The target is methylmalonyl-CoA epimerase from a Euryarchaeota archaeon. The site spans helices, strands and loops, and mixes charged side chains with hydrophobic ones. The binder is a 113-residue nanobody. All structures and binding outcomes here are computed predictions, not laboratory measurements.

Target sequence: MIGPAHHVGIAVKRLEDGVVPYRALGFEPASMEDIPSEGVRAAFLLAGGVQIELLESLRPDGVIARFIERRGEGLHHLAFATDDIRTAMTRLQTGGLELVDTEPRRGAHGRLVAFVHPRTAHGVLIELVQESALSRKPATQRD

Starting design and first running best: QVQLQESGGGLVQAGGSLRLSCAASGNTRSLFAMGWYRQAPGKEREFVAAIDIFDDTDYADSVKGRFTISRDNAKNTVYLQMNSLKPEDTAVYYCASGNPDYWGQGTQVTVSS

Numbering runs sequentially along each chain, not by an antibody scheme. Residues belong to the binder unless identified as the target's.

## Design 1

Problem: Does Arg29→Asn/Asp101→Tyr sacrifice predicted binding strength?

Solution: Yes, predicted strength falls, and the starting design stays. Arg29 in CDR1 rests against target Glu38, while Asp101 in CDR3 grazes target Ser37 and Arg59. Each mutation removes a charge near an opposite one, which may explain the loss, but the mutant cannot be placed reliably.

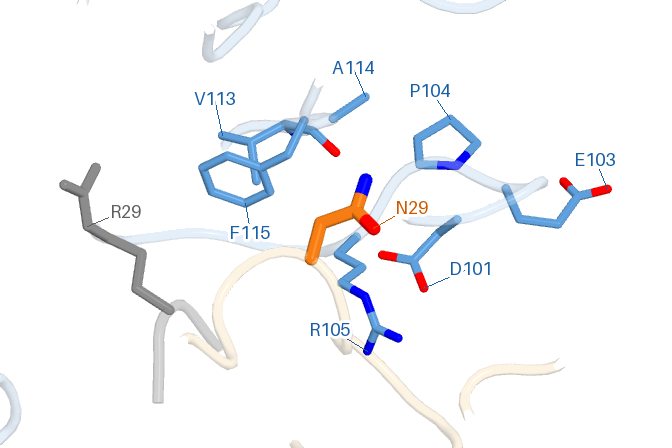
Arg29→Asn overlaid on the earlier pose near target Asp101, Arg105 and Phe115, with the old side chain gray, the new one orange and target residues blue. Dashes in these pictures mark polar contacts in a single prediction; only those that persist from model to model count as bonds in the text.

## Design 2

Problem: Can you tell whether Asp56→Glu improves or worsens predicted binding?

Solution: It worsens predicted binding and is dropped. Asp56 in CDR2 lies against target Arg70 and forms a salt bridge with target Arg71. Glutamate keeps the charge yet yields no dependable pose, suggesting that its extra methylene fits poorly.

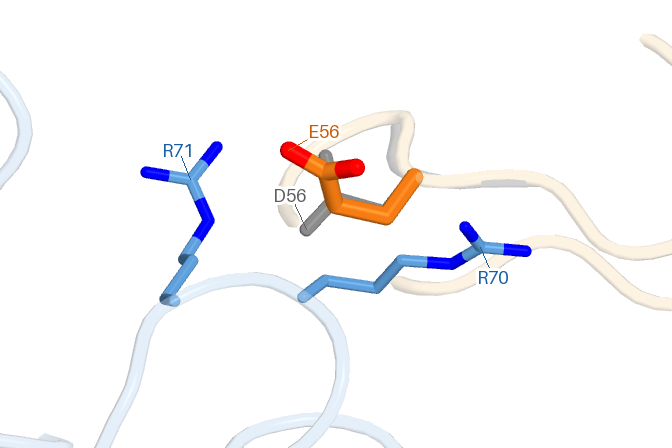
Asp56→Glu overlaid on the earlier pose beside target Arg70 and Arg71.

## Design 3

Problem: Would you expect Ala33→Leu/Asp58→Phe/Asn99→Ser to weaken or strengthen the binder's grip?

Solution: It greatly strengthens the predicted grip and becomes the running best. In CDR1, Ala33 only brushes target Val63, whereas leucine nestles against target Gly62, Val63 and Arg66. In CDR2, Phe58 trades salt bridges with target Arg66 and Arg70 for packing against both and target Glu69. In CDR3, Ser99 keeps a backbone hydrogen bond to target Arg59 but loses asparagine's contacts with target Glu38, Gly62 and Val63. Added nonpolar packing plausibly outweighs the lost polar bonds, though no single mutation can take the credit.

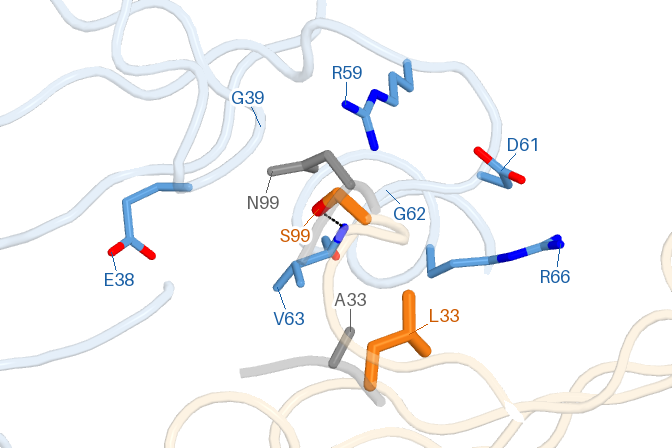
Asn99→Ser and Ala33→Leu near target Glu38, Arg59, Gly62, Val63 and Arg66.

## Design 4

Problem: Does Pro100→Leu cost any predicted binding strength?

Solution: No, predicted strength is about the same, and proline stays. Pro100 in CDR3 makes a backbone hydrogen bond to target Arg59, while leucine leans against that arginine instead. Elsewhere, gains such as a hydrogen bond from Arg29 to target His7 may offset the one lost between Ile53 and target His117.

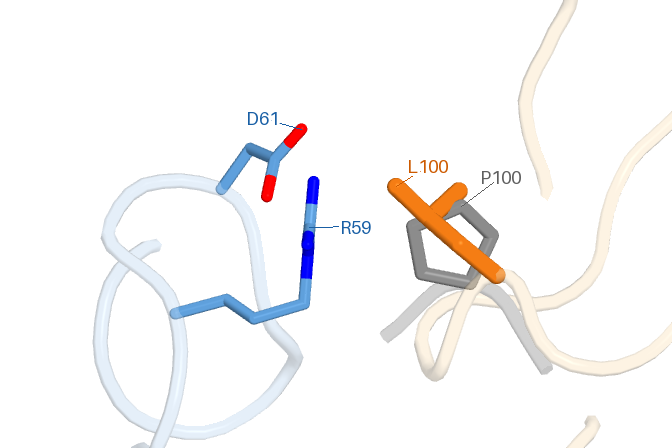
Pro100→Leu near target Arg59 and Asp61, with the old binder overlaid on the new pose.

## Design 5

Problem: Does Phe32→Lys/Asp56→His improve or worsen modelled binding?

Solution: It worsens modelled binding sharply and is discarded. Phe32 in CDR1 sits on target Val63 and Phe115, and Asp56 pairs with target Arg71. No trustworthy pose emerges, but placing a charge on a hydrophobic patch and removing a salt bridge could both hurt.

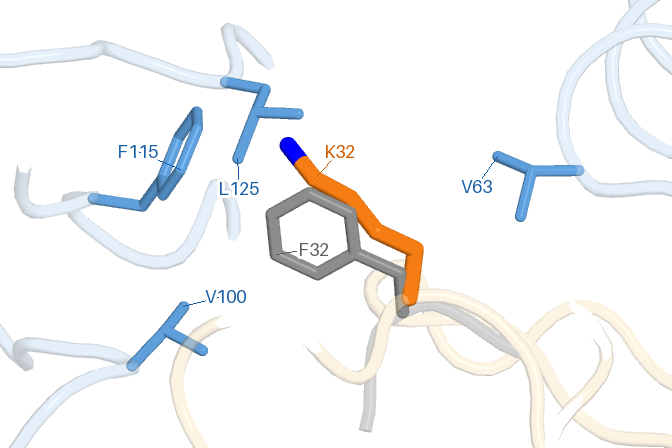
Phe32→Lys overlaid on the earlier pose near target Val63, Val100, Phe115 and Leu125.

## Design 6

Problem: Does Arg29→Phe/Phe58→Asp/Pro100→Gly weaken or strengthen the predicted grip?

Solution: It weakens the predicted grip, so Design 3 stays. Phe29 exchanges a salt bridge with target Glu38 for packing against target Glu38, Val40, Val63, Ile64 and His76. Asp58 regains its salt bridges but gives up the ring's packing, and Gly100 loses the backbone bond to target Arg59. Tyr37 also loses a hydrogen bond to target Asp61. These effects cannot be separated here.

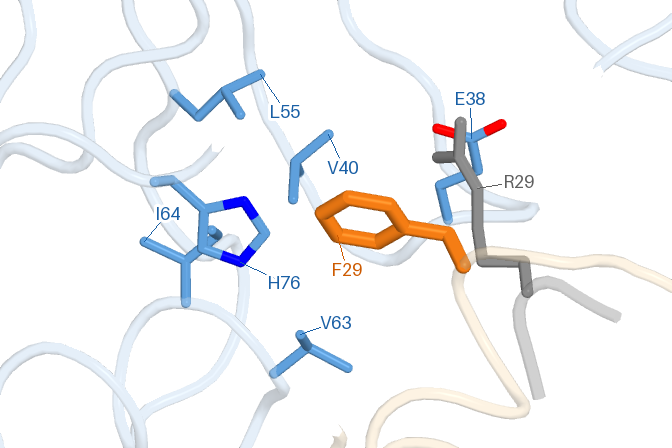
Arg29→Phe near target Glu38, Val40, Val63, Ile64 and His76, with the old binder overlaid.

## Design 7

Problem: Does Arg29→Phe/Ile53→Val sacrifice predicted binding strength?

Solution: No, predicted strength is roughly preserved, but neither mutation is kept. Phe29 again swaps a salt bridge for nonpolar contact. In CDR2, valine retains isoleucine's packing against target Val100 and Leu125 and its backbone bond to target His117, so the smaller branched side chain seems sufficient.

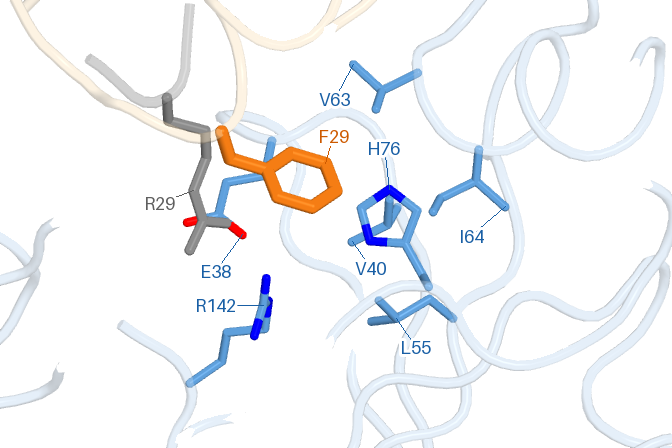
Arg29→Phe near target Glu38, Val40, Val63 and Ile64, with the old binder overlaid.

## Design 8

Problem: Can you tell whether Arg29→Phe alone improves or worsens predicted binding?

Solution: Neither; the prediction looks neutral, and arginine stays. The ring meets target Glu38, Val40, Val63 and Ile64, apparently making up for the lost salt bridge. Meanwhile Thr28 gains contact with target Phe115, and Phe47 loses contact with target Arg66. This neutrality suggests that Design 6 suffers from its other mutations.

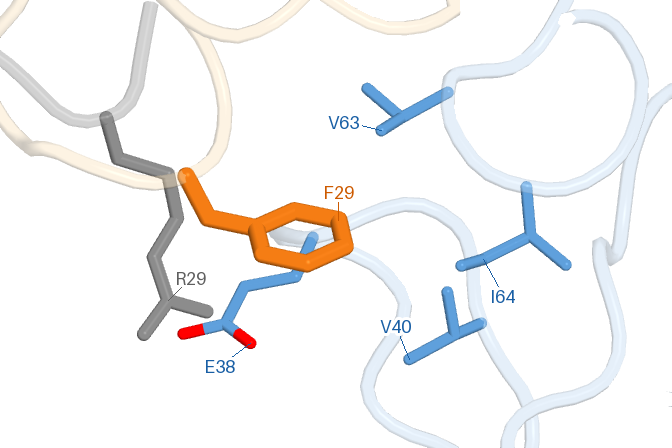
Arg29→Phe beside target Glu38, Val40, Val63 and Ile64, with the old binder overlaid.

## Design 9

Problem: Would you expect Ile53→Met/Asp56→Asn to weaken or strengthen the grip?

Solution: It greatly weakens the predicted grip and is dropped. Asparagine lacks the charge that pairs Asp56 with target Arg71, and flexible methionine may suit target Val100 and Leu125 less well than isoleucine. Without a reliable pose, both explanations remain inferences.

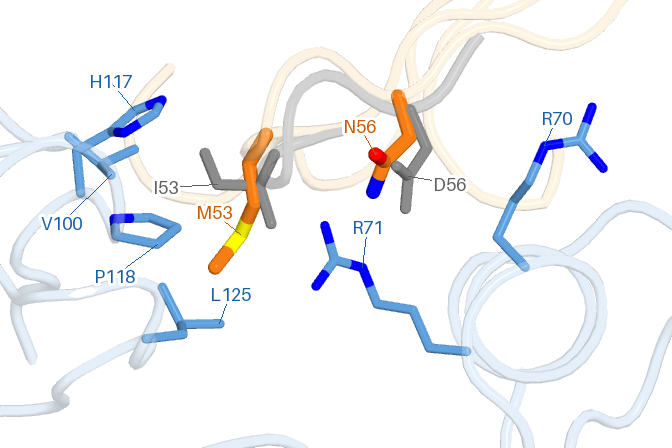
Ile53→Met/Asp56→Asn overlaid on the earlier pose near target Arg70, Arg71, Val100 and Leu125.

## Design 10

Problem: Does Asp101→Leu sacrifice modelled binding strength?

Solution: Yes, modelled strength drops steeply, so aspartate stays. In the running best, the binder's Asp101 forms a salt bridge with target Arg59. Leucine is similar in shape but nonpolar, and the binder's placement becomes uncertain, suggesting that this charge pair anchors CDR3.

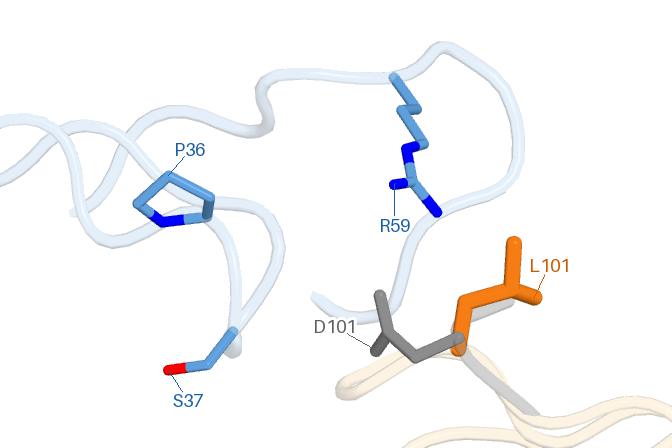
Asp101→Leu overlaid on the earlier pose near target Pro36, Ser37 and Arg59.

## Design 11

Problem: Does Asp55→Trp/Asp56→Tyr/Gly98→Ile improve or worsen predicted binding?

Solution: It makes predicted binding far worse and is discarded. Asp55 and Asp56 in CDR2 pair with target Arg119 and Arg71 respectively, while Gly98 in CDR3 skims target Val63. The mutant has no convincing pose, perhaps because bulky aromatics replace both acids, though isoleucine may contribute.

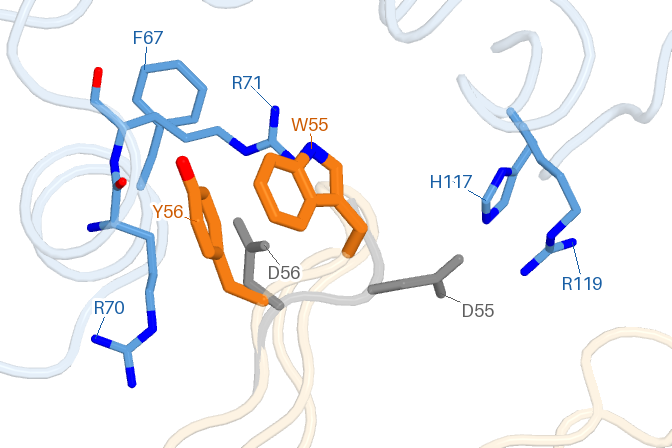
Asp55→Trp and Asp56→Tyr overlaid on the earlier pose near target Arg70, Arg71, His117 and Arg119.

## Design 12

Problem: Does Ile53→Val/Phe58→Asp weaken or strengthen the modelled grip?

Solution: It weakens the modelled grip greatly, and Design 3 stays. Val53 keeps isoleucine's contacts, but Asp58 scarcely reaches target Arg66, where phenylalanine covers target Arg66, Glu69 and Arg70. Framework residues Tyr37 and Phe47 lose contacts too. Since Design 7 tolerates Val53, losing the ring is the likelier cause.

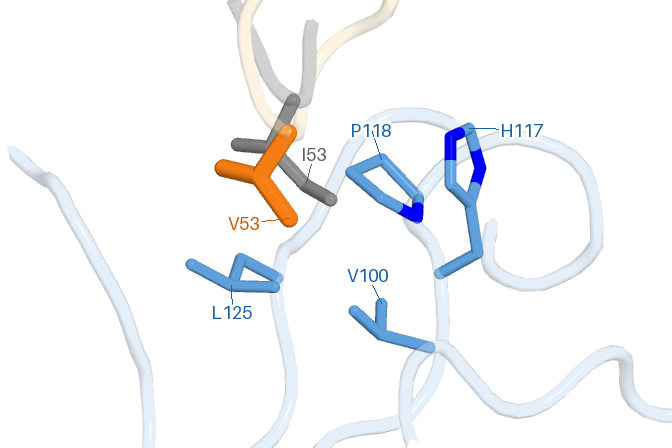
Ile53→Val beside target Val100, His117, Pro118 and Leu125.

## Design 13

Problem: Does Asn27→Asp/Asp55→Glu/Phe58→Leu cost predicted binding strength?

Solution: Yes, the predicted cost is large, and nothing is kept. In the running best, Asn27 in CDR1 touches target Arg105, Asp55 pairs with target Arg119, and Phe58 lies along a target helix. The longer acid or the missing flat ring could spoil the fit, but the mutant's position is too uncertain to assign blame.

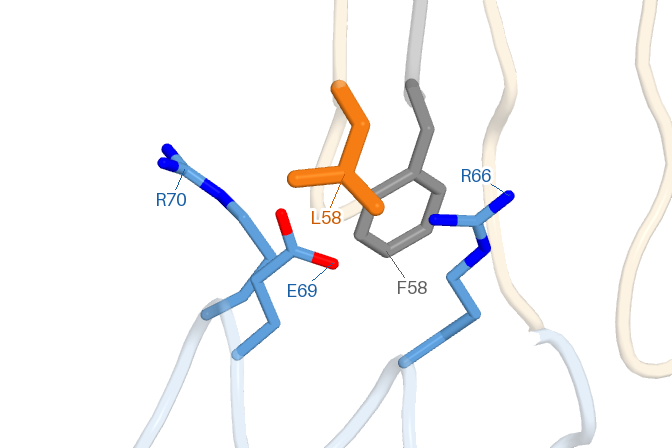
Phe58→Leu near target Arg66, Glu69 and Arg70.

## Design 14

Problem: Can you tell whether Phe54→Trp/Phe58→Asp improves or worsens predicted binding?

Solution: It worsens predicted binding severely and is dropped. Phe54 in CDR2 sits among target Phe67, Arg71, His76, Pro118 and Leu125. Tryptophan might crowd this pocket, but no credible pose shows that, and losing Phe58 could be enough.

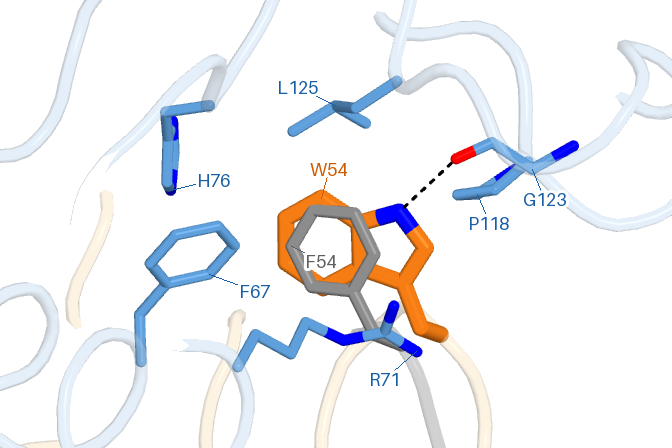
Phe54→Trp among target Phe67, Arg71, His76, Pro118 and Leu125.

## Design 15

Problem: Would you expect Thr28→Leu/Arg29→Phe/Leu33→Ile to weaken or strengthen the grip?

Solution: It weakens the predicted grip and is not kept. Leu28 trades a hydrogen bond to target Arg105 for packing against target Arg105, Val113 and Phe115. Phe29 again replaces a salt bridge with packing, and Ile33 keeps target Val63 and Arg66 but leaves target Gly62. Removing polar bonds together from CDR1 may be costly, though the contacts do not settle it.

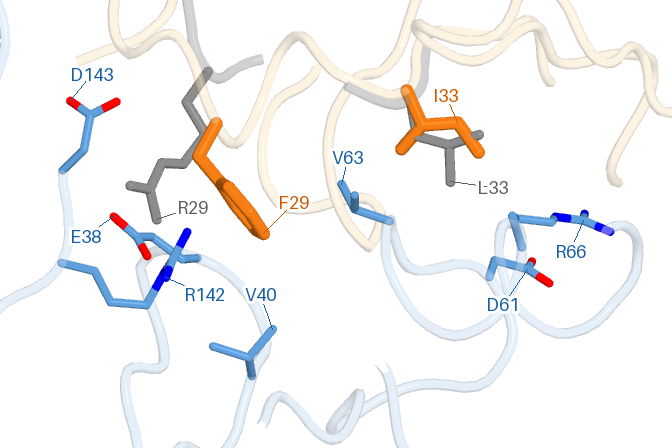
Arg29→Phe and Leu33→Ile near target Glu38, Val40, Val63 and Arg66, with the old binder overlaid.

## Design 16

Problem: Does Phe32→Leu/Phe54→Trp/Phe58→Asp sacrifice predicted binding strength?

Solution: Yes, predicted strength falls sharply, and Design 3 stays. Leu32 keeps target Phe115 but exchanges target Val63 for target Leu125. Trp54 retains the pocket contacts and adds a hydrogen bond to the backbone of target Gly123, so it can apparently fit. Asp58 pairs with target Arg66 but sits near target Glu69, where repulsion may compound the loss of the ring.

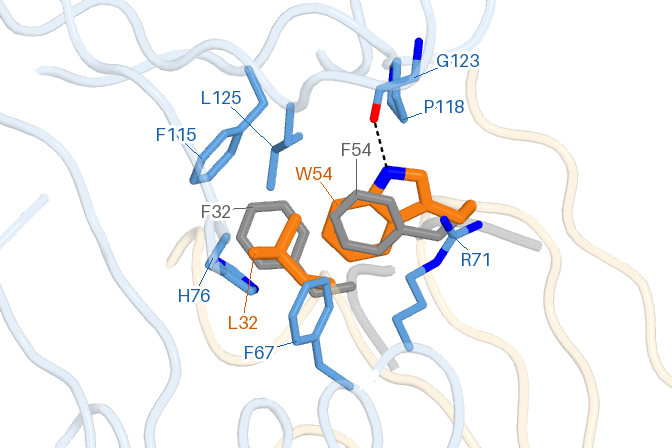
Phe54→Trp and Phe32→Leu near target Phe67, His76, Phe115, Gly123 and Leu125.

## Design 17

Problem: Does Gly98→Val improve or worsen predicted binding?

Solution: It improves predicted binding and becomes the running best. Glycine grazes only target Val63, while valine also brushes target Arg59, Asp61 and Gly62. Such light contacts hardly explain the gain; valine may also stiffen CDR3.

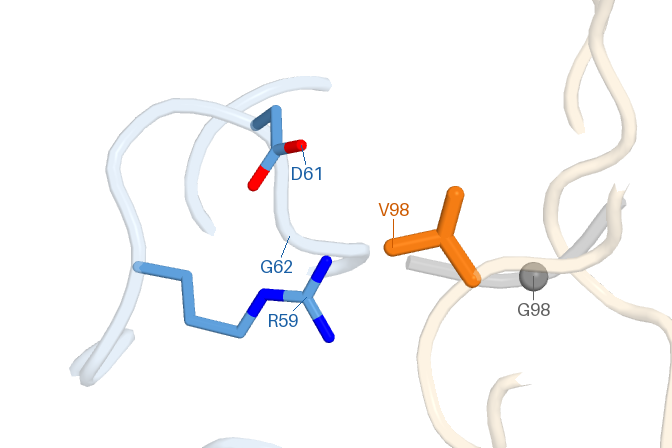
Gly98→Val near target Arg59, Asp61 and Gly62.

## Design 18

Problem: Does Ser30→Thr/Leu33→Ile weaken or strengthen the predicted grip?

Solution: It strengthens the predicted grip and replaces Design 17 as the running best. Ser30 in CDR1 barely reaches target Arg105, whereas threonine hydrogen-bonds to target Asp101 and rests against it and target Phe115. Ile33 keeps target Val63 and Arg66 but leaves target Gly62. Elsewhere, Thr28 gains a backbone-to-backbone bond with target Arg106, Ile53 reaches target Phe115, and Val98 settles against target Asp61, while Phe47 leaves target Arg66. Threonine's hydroxyl and methyl plausibly suit this mixed surface, but neither mutation is tested alone.

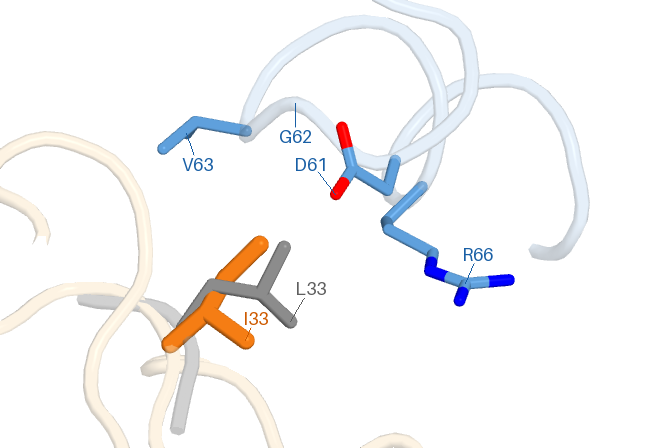
Leu33→Ile near target Asp61, Gly62, Val63 and Arg66.

## What the predictions favor

Design 18 is the overall best, with a confidently modelled interface and far better predicted binding than the start. It carries Ser30→Thr/Ala33→Ile/Asp58→Phe/Gly98→Val/Asn99→Ser.

Final sequence: QVQLQESGGGLVQAGGSLRLSCAASGNTRTLFIMGWYRQAPGKEREFVAAIDIFDDTFYADSVKGRFTISRDNAKNTVYLQMNSLKPEDTAVYYCASVSPDYWGQGTQVTVSS

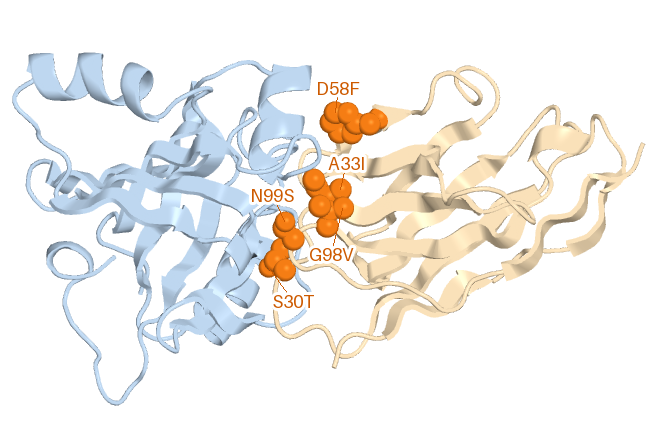
The final complex, with the target pale blue, the binder pale orange and side chains that differ from the start as orange spheres.

The predictions favor short acids facing particular target arginines. Single mutations support the binder's Asp56 opposite target Arg71 and its Asp101 opposite target Arg59. Support for Asp55 opposite target Arg119 comes only from combined mutations. Yet an arginine does not always call for an acid: position 58 appears to prefer phenylalanine lying across target Arg66, Glu69 and Arg70, and every design that removes it fares worse.

They also favor nonpolar cover for the surface around target Val63, Phe67, Val100, Phe115 and Leu125: phenylalanine at 32 and 54, leucine or isoleucine at 33, and isoleucine or valine at 53. Valine at 98 helps by itself, threonine at 30 accompanies a further gain, and position 29 accepts arginine or phenylalanine. The predictions argue against lengthening or neutralizing the paired aspartates, returning an acid to 58 and, less certainly, putting a charge at 32.